# Mutational analysis of a minibinder against Nitrincola YfcL

Target, the YfcL protein from Nitrincola: MNDISLQADSAYEKLIRLEASAETSSDELFCCAYLLGHLSLINGQESMDSTSLDQLMHTSLQQAFSVDHLTDQDKAAIMALWDSLCLSADQD

Starting binder: MKKKSKEAKEILEELRKEFEELFRDFVRQYREARENGDEEELEEVLEYGRYIISVYPEMVKEIADMMQ

Predicted complex (target, then binder):
């Protein structure tokens, strides 16, 4: 639980820095905001049926994608952004 | 402070539901603004979304402090 909270804080800060970038487009800002909102929801969760932030985020996004009527491009961009944050933190 | 803790948990759950509704509304508004090609509305919707996202954690923290 502390590990997931620390991971969420780290991801949150990375997204805030990306939003502050001078060349960030509206669609990039939307993807950042989308992930920030889901990070906020995950921090509020009491259920622990997952062992990692990445798993919690994928579950949260899959549920939201079924109801938010996003384009395939939106979904792909959101997933790519999230994966880039996780890969930069956990490079093999 | 059992009674105070129970009330805070109920308030947190209610707040989470309200945030989820506002967040879904933010997403819908962004999608519609983009479909309309309205760049000014896109900027306004993004400000709205960032606002609710910035406020929610602060309110959660305030309520969590009540559990002290």
């Amino acid at each position: 639980m502390n590990d997931i909270s620390l991971q969420a804080d780290s991801a949150y800060e990375k997204l805030i820095r990306l939003e502050a970038s001078a060349e960030t487009s509206s669609d990039e800002l939307f993807c950042c905001a989308y992930l920030l909102g889901h990070l906020s929801l995950i921090n509020g969760q009491e259920s622990m049926d997952s062992t990692s932030l990445d798993q919690l985020m994928h579950t949260s996004l899959q549920q939201a994608f079924s109801v938010d009527h996003l384009t395939d491009q939106d979904k792909a961009a959101i997933m790519a952004l999230w994966d880039s944050l996780c890969l930069s933190a956990d490079q093999d | 402070m059992k009674k105070k803790s129970k009330e805070a948990k109920e308030i947190l759950e209610e707040l989470r539901k309200e945030f989820e509704e506002l967040f879904r509304d933010f997403v819908r508004q962004y999608r519609e603004a983009r479909e309309n090609g309205d760049e000014e509305e896109l900027e306004e919707v993004l400000e709205y979304g960032r606002y609710i996202i910035s406020v929610y954690p602060e309110m959660v923290k305030e309520i969590a402090d009540m559990m002290q």

All structures and effects on binding described here were computed, not measured.

Round 1. R16Q was predicted to be neutral. In the binder's first helix, R16 had rested against target L41 and hydrogen-bonded to its backbone. Glutamine kept only the packing, suggesting that the bond contributed little. The starting design was retained.

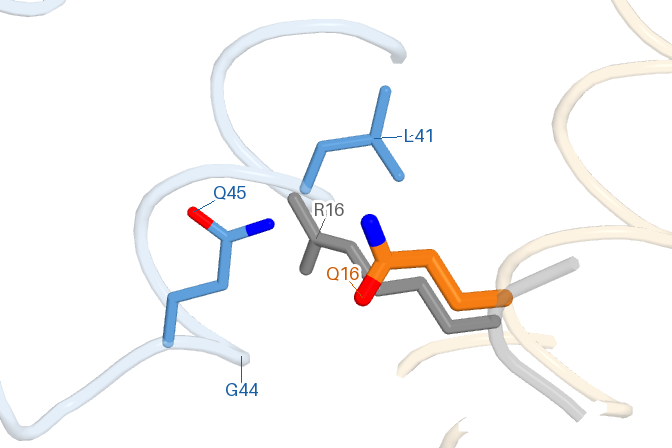
R16Q beside target L41, G44 and Q45, with the old side chain gray, the new one orange and target residues blue. Only one of the repeated predictions is pictured each time, with dashes for its possible hydrogen bonds; the text follows the consensus of the predictions, so the two can differ.

Round 2. F26Y was predicted to bind far worse. F26, in the first helix, had packed against target F30 and A33, and the variant could not be placed reliably. This nonpolar patch may have had no room for a hydroxyl.

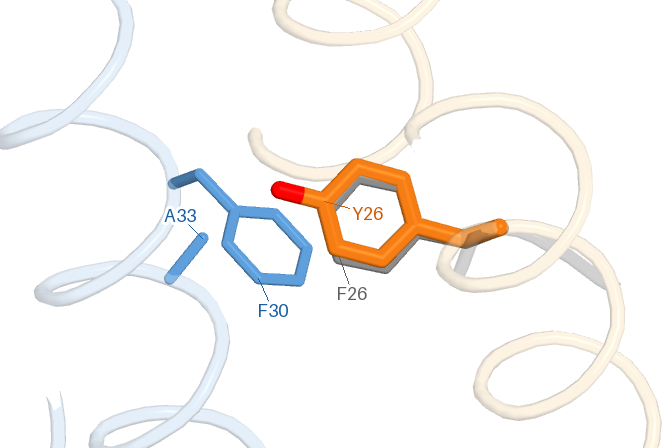
F26Y with target F30 and A33.

Round 3. R34V came out far behind in the prediction. The first-helix arginine had formed salt bridges with target D27 and D74, whereas valine found no lasting contact. Binder Y30 also lost its hydrogen bonds to the target backbone. The acidic pair appeared to favor a long, positive side chain.

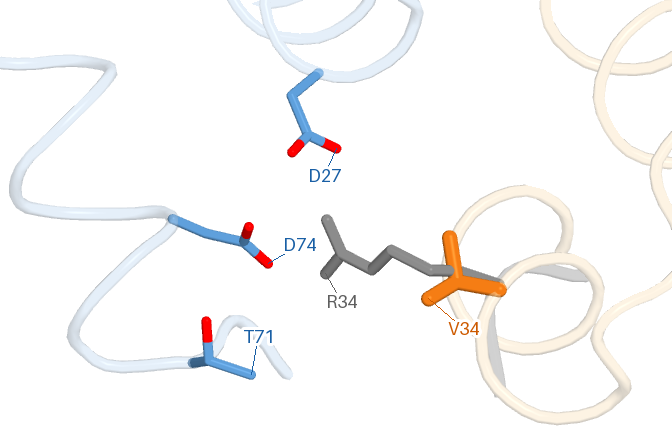
R34V near target D27, T71 and D74.

Round 4. F26I greatly underperformed in silico, yielding no dependable binding mode. Isoleucine is hydrophobic but branched, so this result and that of F26Y suggested that target F30 and A33 preferred a flat, entirely nonpolar ring.

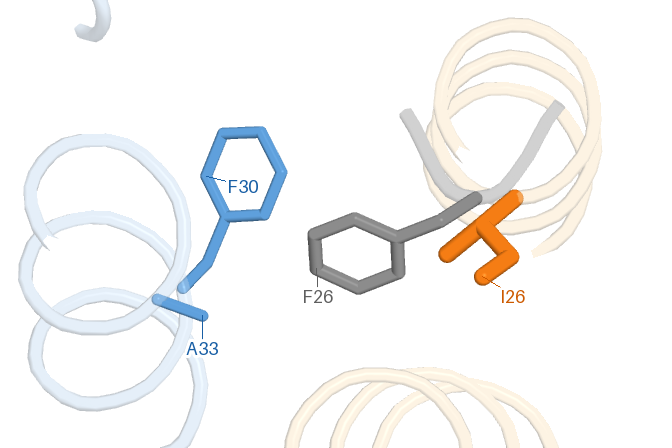
F26I laid onto the earlier design's pose, with target F30 and A33.

Round 5. R16E+E20T+Y56L weakened the modelled interaction. Both first-helix replacements only grazed target L41, and leucine in the second helix lost the tyrosine's packing against target S40. The salt bridge from binder R50 to target E19 also disappeared. No single mutation could be blamed.

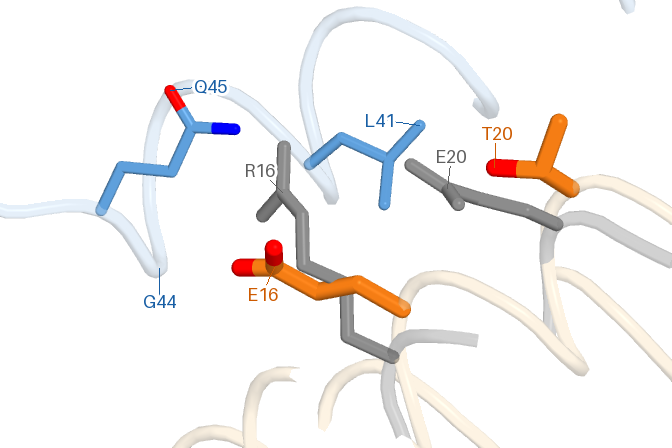
R16E+E20T near target L41, G44 and Q45.

Round 6. P57Y was predicted to bind better and became the best design so far. The second-helix proline had scarcely reached target Y12 and S40. Tyrosine packed against both and hydrogen-bonded to target D9, while binder K9 and V60 picked up contacts. Its greater reach and polar tip probably helped, as might the removal of a proline from a helix.

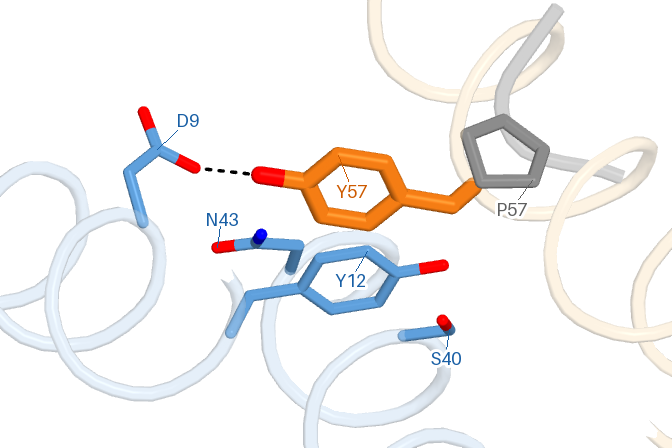
P57Y among target D9, Y12, S40 and N43.

Round 7. Y30F left predicted binding about level and was not kept. The first-helix tyrosine had hydrogen-bonded to target D27 and to the backbone of target S26 and D27. Phenylalanine gave up those bonds but lay against target S26 and F30, suggesting that the ring mattered more than the hydroxyl.

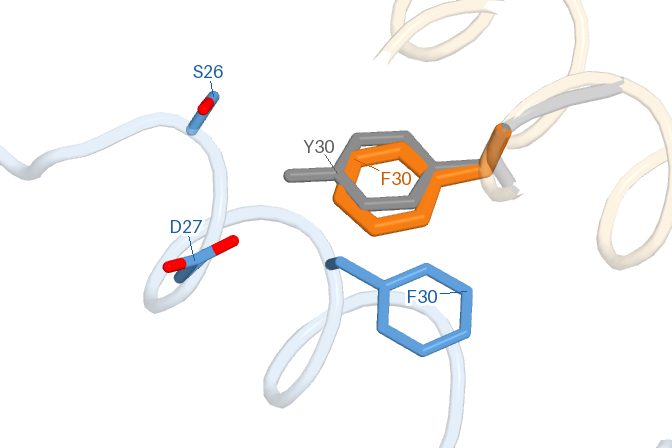
Binder Y30F with target S26, D27 and F30.

Round 8. R34E was predicted to be deleterious. Glutamate put a negative charge beside target D27 and D74, presumably replacing attraction with repulsion, and binder Y30 lost its bonds to D27. The contacts did not explain why valine, tested before P57Y, had cost more.

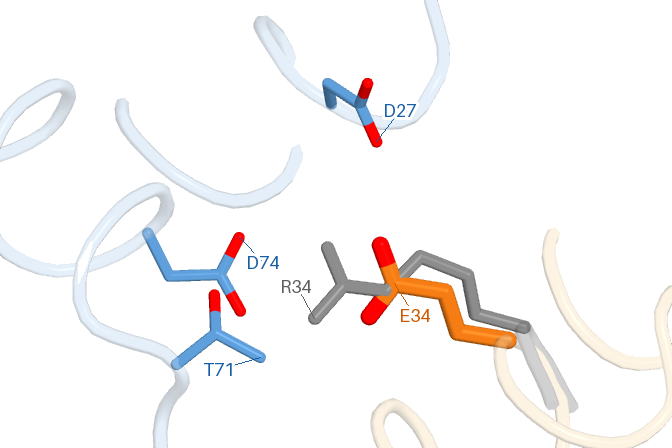
R34E near target D27, T71 and D74.

Round 9. With F23L+R34L+Y57F, the modelled interaction became much weaker. Binder L23, in the first helix, still met target G37 and H38 but no longer Y34. Binder L34 made no salt bridges, and F57 lost the bond to target D9 and only brushed Y12 and S40. A new salt bridge from binder R31 to target D74 evidently did not compensate.

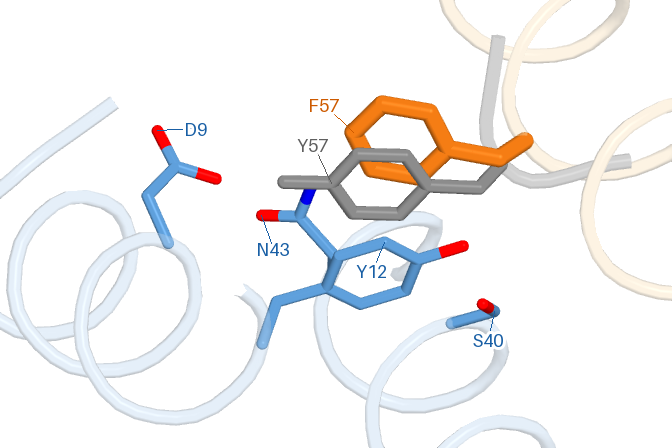
Y57F among target D9, Y12, S40 and N43.

Round 10. Y30L+R34F+L46D fell far behind in the prediction, with no reliable placement. L46, in the second helix, had packed against target S26, L29 and F30, a largely nonpolar surface unlikely to suit aspartate. The binder's Y30 ring and R34 charge were removed too, so the causes could not be separated.

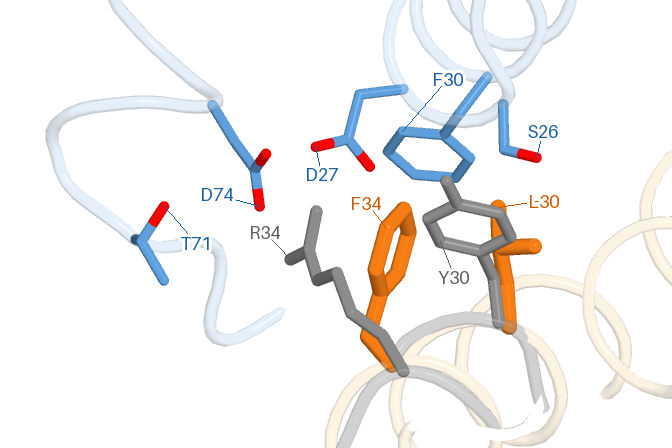
Y30L+R34F laid onto the earlier design's pose, with target S26, D27, F30 and D74.

Round 11. M1S+R31Q+A64L came out ahead in the prediction and was carried forward with P57Y. In the first helix, R31 had contacted target H69 and the backbone of D68, whereas glutamine hydrogen-bonded to target D74. Binder L64 lightly touched target N43, position 1 stayed out of contact, and the K9 and V60 contacts lapsed. The new bond was a plausible contributor, but no variant isolated it.

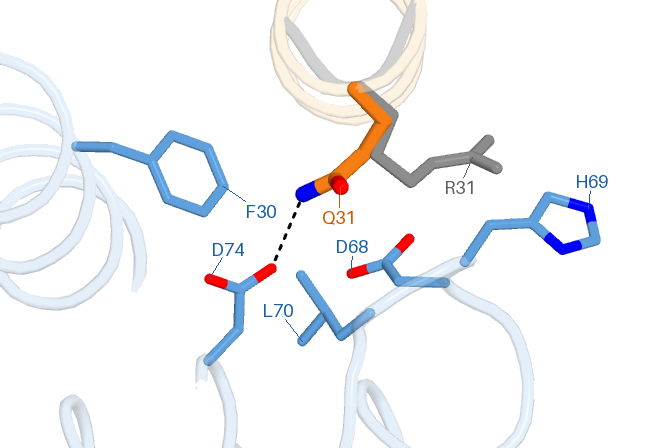
R31Q with target D68, H69 and D74.

Round 12. R34H+I53V+Y56F was predicted to bind much worse than the new best design. Histidine replaced the salt bridges with a hydrogen bond to target D27. In the second helix, V53 exchanged target A33 for Y12, while F56 preserved packing against target S40 and L41. Loss of the positive charge fitted the earlier R34 results, although the other mutations may have contributed.

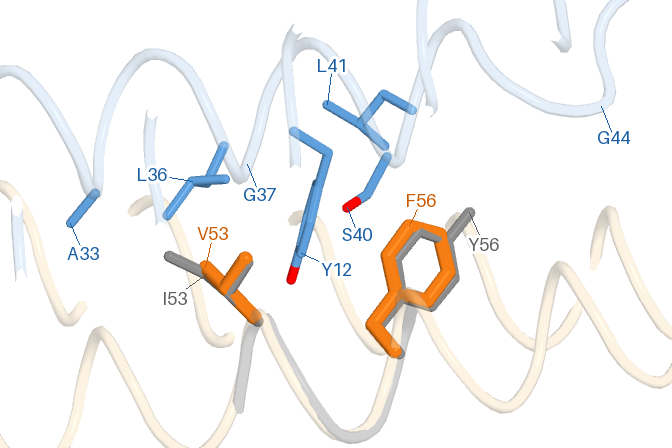
I53V+Y56F with target Y12, A33, L36, G37, S40 and L41.

Round 13. F23Y+R34A+K61R underperformed severely in silico, and its position on the target was uncertain. Alanine could not form the R34 salt bridges, and tyrosine added a hydroxyl where F23 had met target Y34, G37 and H38. Binder K61 had only skimmed target D9 and N43. Losing R34 might alone have accounted for the decline.

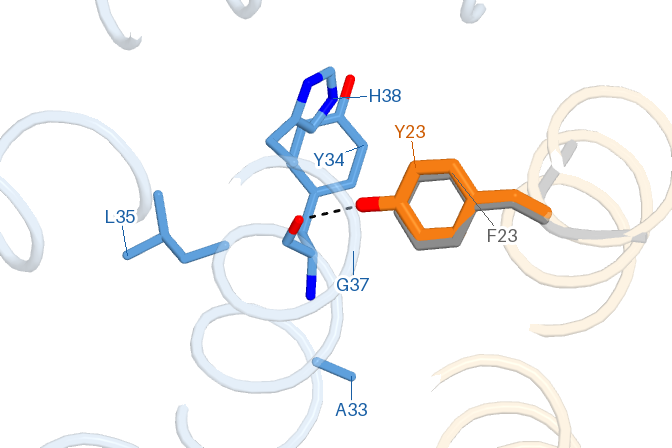
F23Y beside target Y34, G37 and H38.

Round 14. F23Y+F26S+I53V was predicted to be strongly deleterious. Binder Y23 hydrogen-bonded to the backbone of target Y34 but left H38, and V53 gained target Y12 while losing A33 and G37. Serine lost the packing against target F30 and A33, a likely cause given the earlier sensitivity of binder F26.

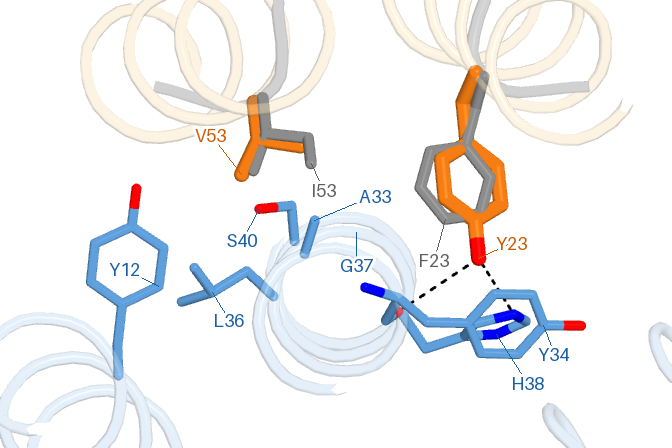
F23Y+I53V with target Y12, Y34, L36, G37 and H38.

Round 15. Y30V+R34N+S54Y made the modelled interaction far weaker, and no credible complex emerged. The binder lost both a ring facing target F30 and the charge facing target D27 and D74. Any effect of enlarging binder S54, which had just reached target Y12, could not be distinguished.

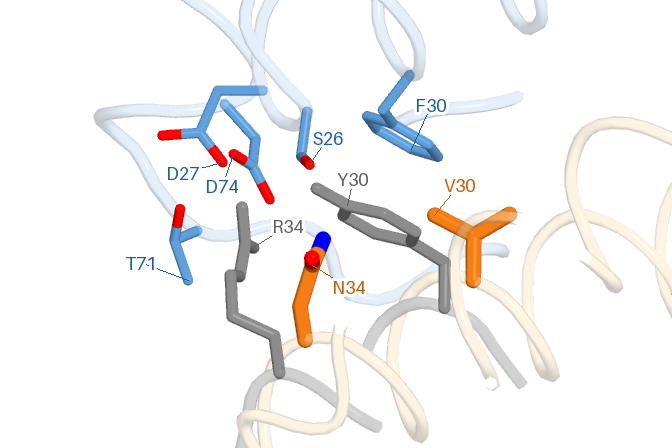
Y30V+R34N near target S26, D27, F30 and D74.

Round 16. K9R made no appreciable difference to predicted binding and was not adopted. The first-helix lysine had lacked a stable partner, whereas arginine formed a salt bridge with target E46. Such a peripheral ion pair may gain little over contact with water.

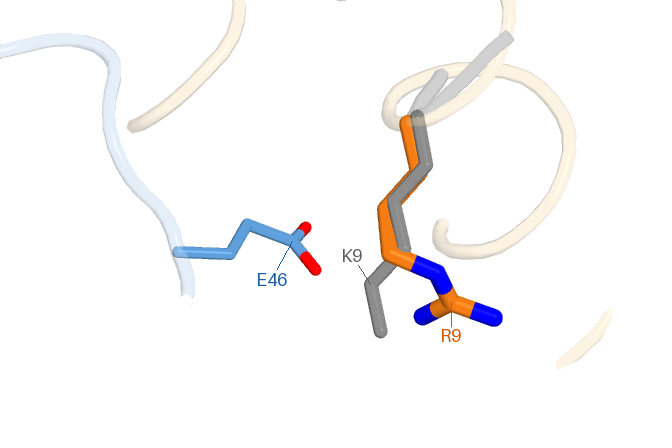
K9R with target E46.

Round 17. Y30F, now tested on the design from round 11, was again predicted to be neutral and was left out. Packing against target S26 and F30 once more seemed to make up for the missing hydrogen bonds.

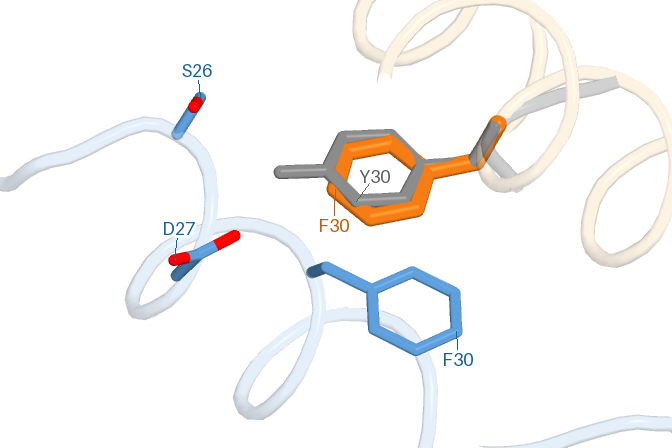
Binder Y30F beside target S26, D27 and F30.

Round 18. R50K roughly matched the best design so far in silico and did not replace it. Both side chains leaned from the second helix against target E19, so either long, basic residue appeared adequate.

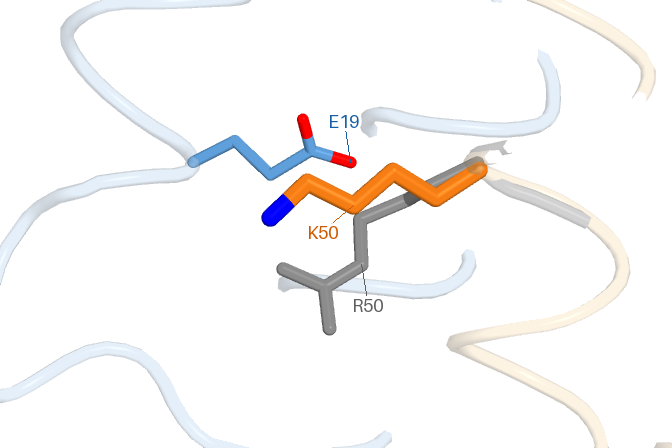
R50K with target E19.

Round 19. F23D+I53T+Y57R was predicted to bind far worse. Aspartate kept only a marginal contact with target H38, and threonine retained target L36 but lost A33 and G37. Arginine formed a salt bridge with target D9 and stayed against Y12, though not S40. The loss of hydrophobic packing probably outweighed any gain from the ion pair.

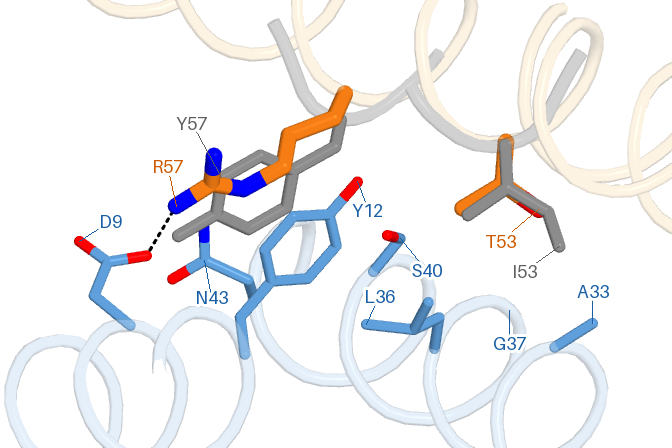
I53T+Y57R with target D9, Y12, A33, L36, G37 and S40.

The best design overall came from round 11. It carried M1S+R31Q+P57Y+A64L and was predicted to bind better than the starting binder, with a confidently modelled interface.

Final binder: SKKKSKEAKEILEELRKEFEELFRDFVRQYQEARENGDEEELEEVLEYGRYIISVYYEMVKEILDMMQ

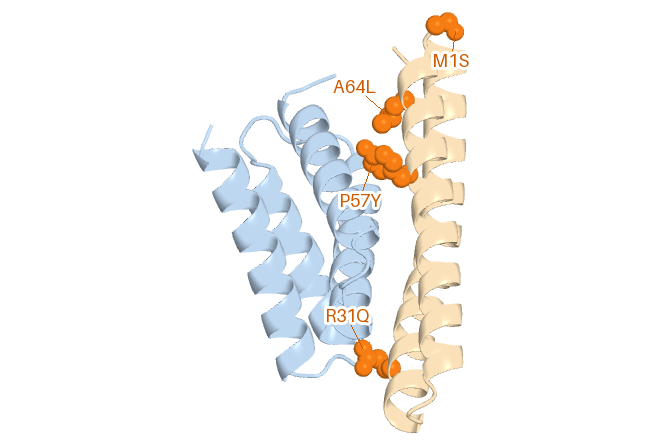
The final complex, with the target pale blue, the binder pale orange and side chains that differ from the start as orange spheres.

The predictions favored a hydrophobic center: binder F26 against target F30 and A33, and binder F23 against target Y34, G37 and H38, supported by binder F19, V27, L46, I53 and Y56. Of these, only F26 was tested alone, and it tolerated neither tyrosine nor isoleucine. Around this center, they favored arginine at binder position 34 for target D27 and D74, an aromatic ring at 30, and tyrosine at 57 for target D9, Y12 and S40. Position 50 accepted arginine or lysine, while glutamine at 31 was supported only in combination. The predictions argued against replacing binder F26 or R34 and, less directly, against placing small polar or acidic residues in the hydrophobic center.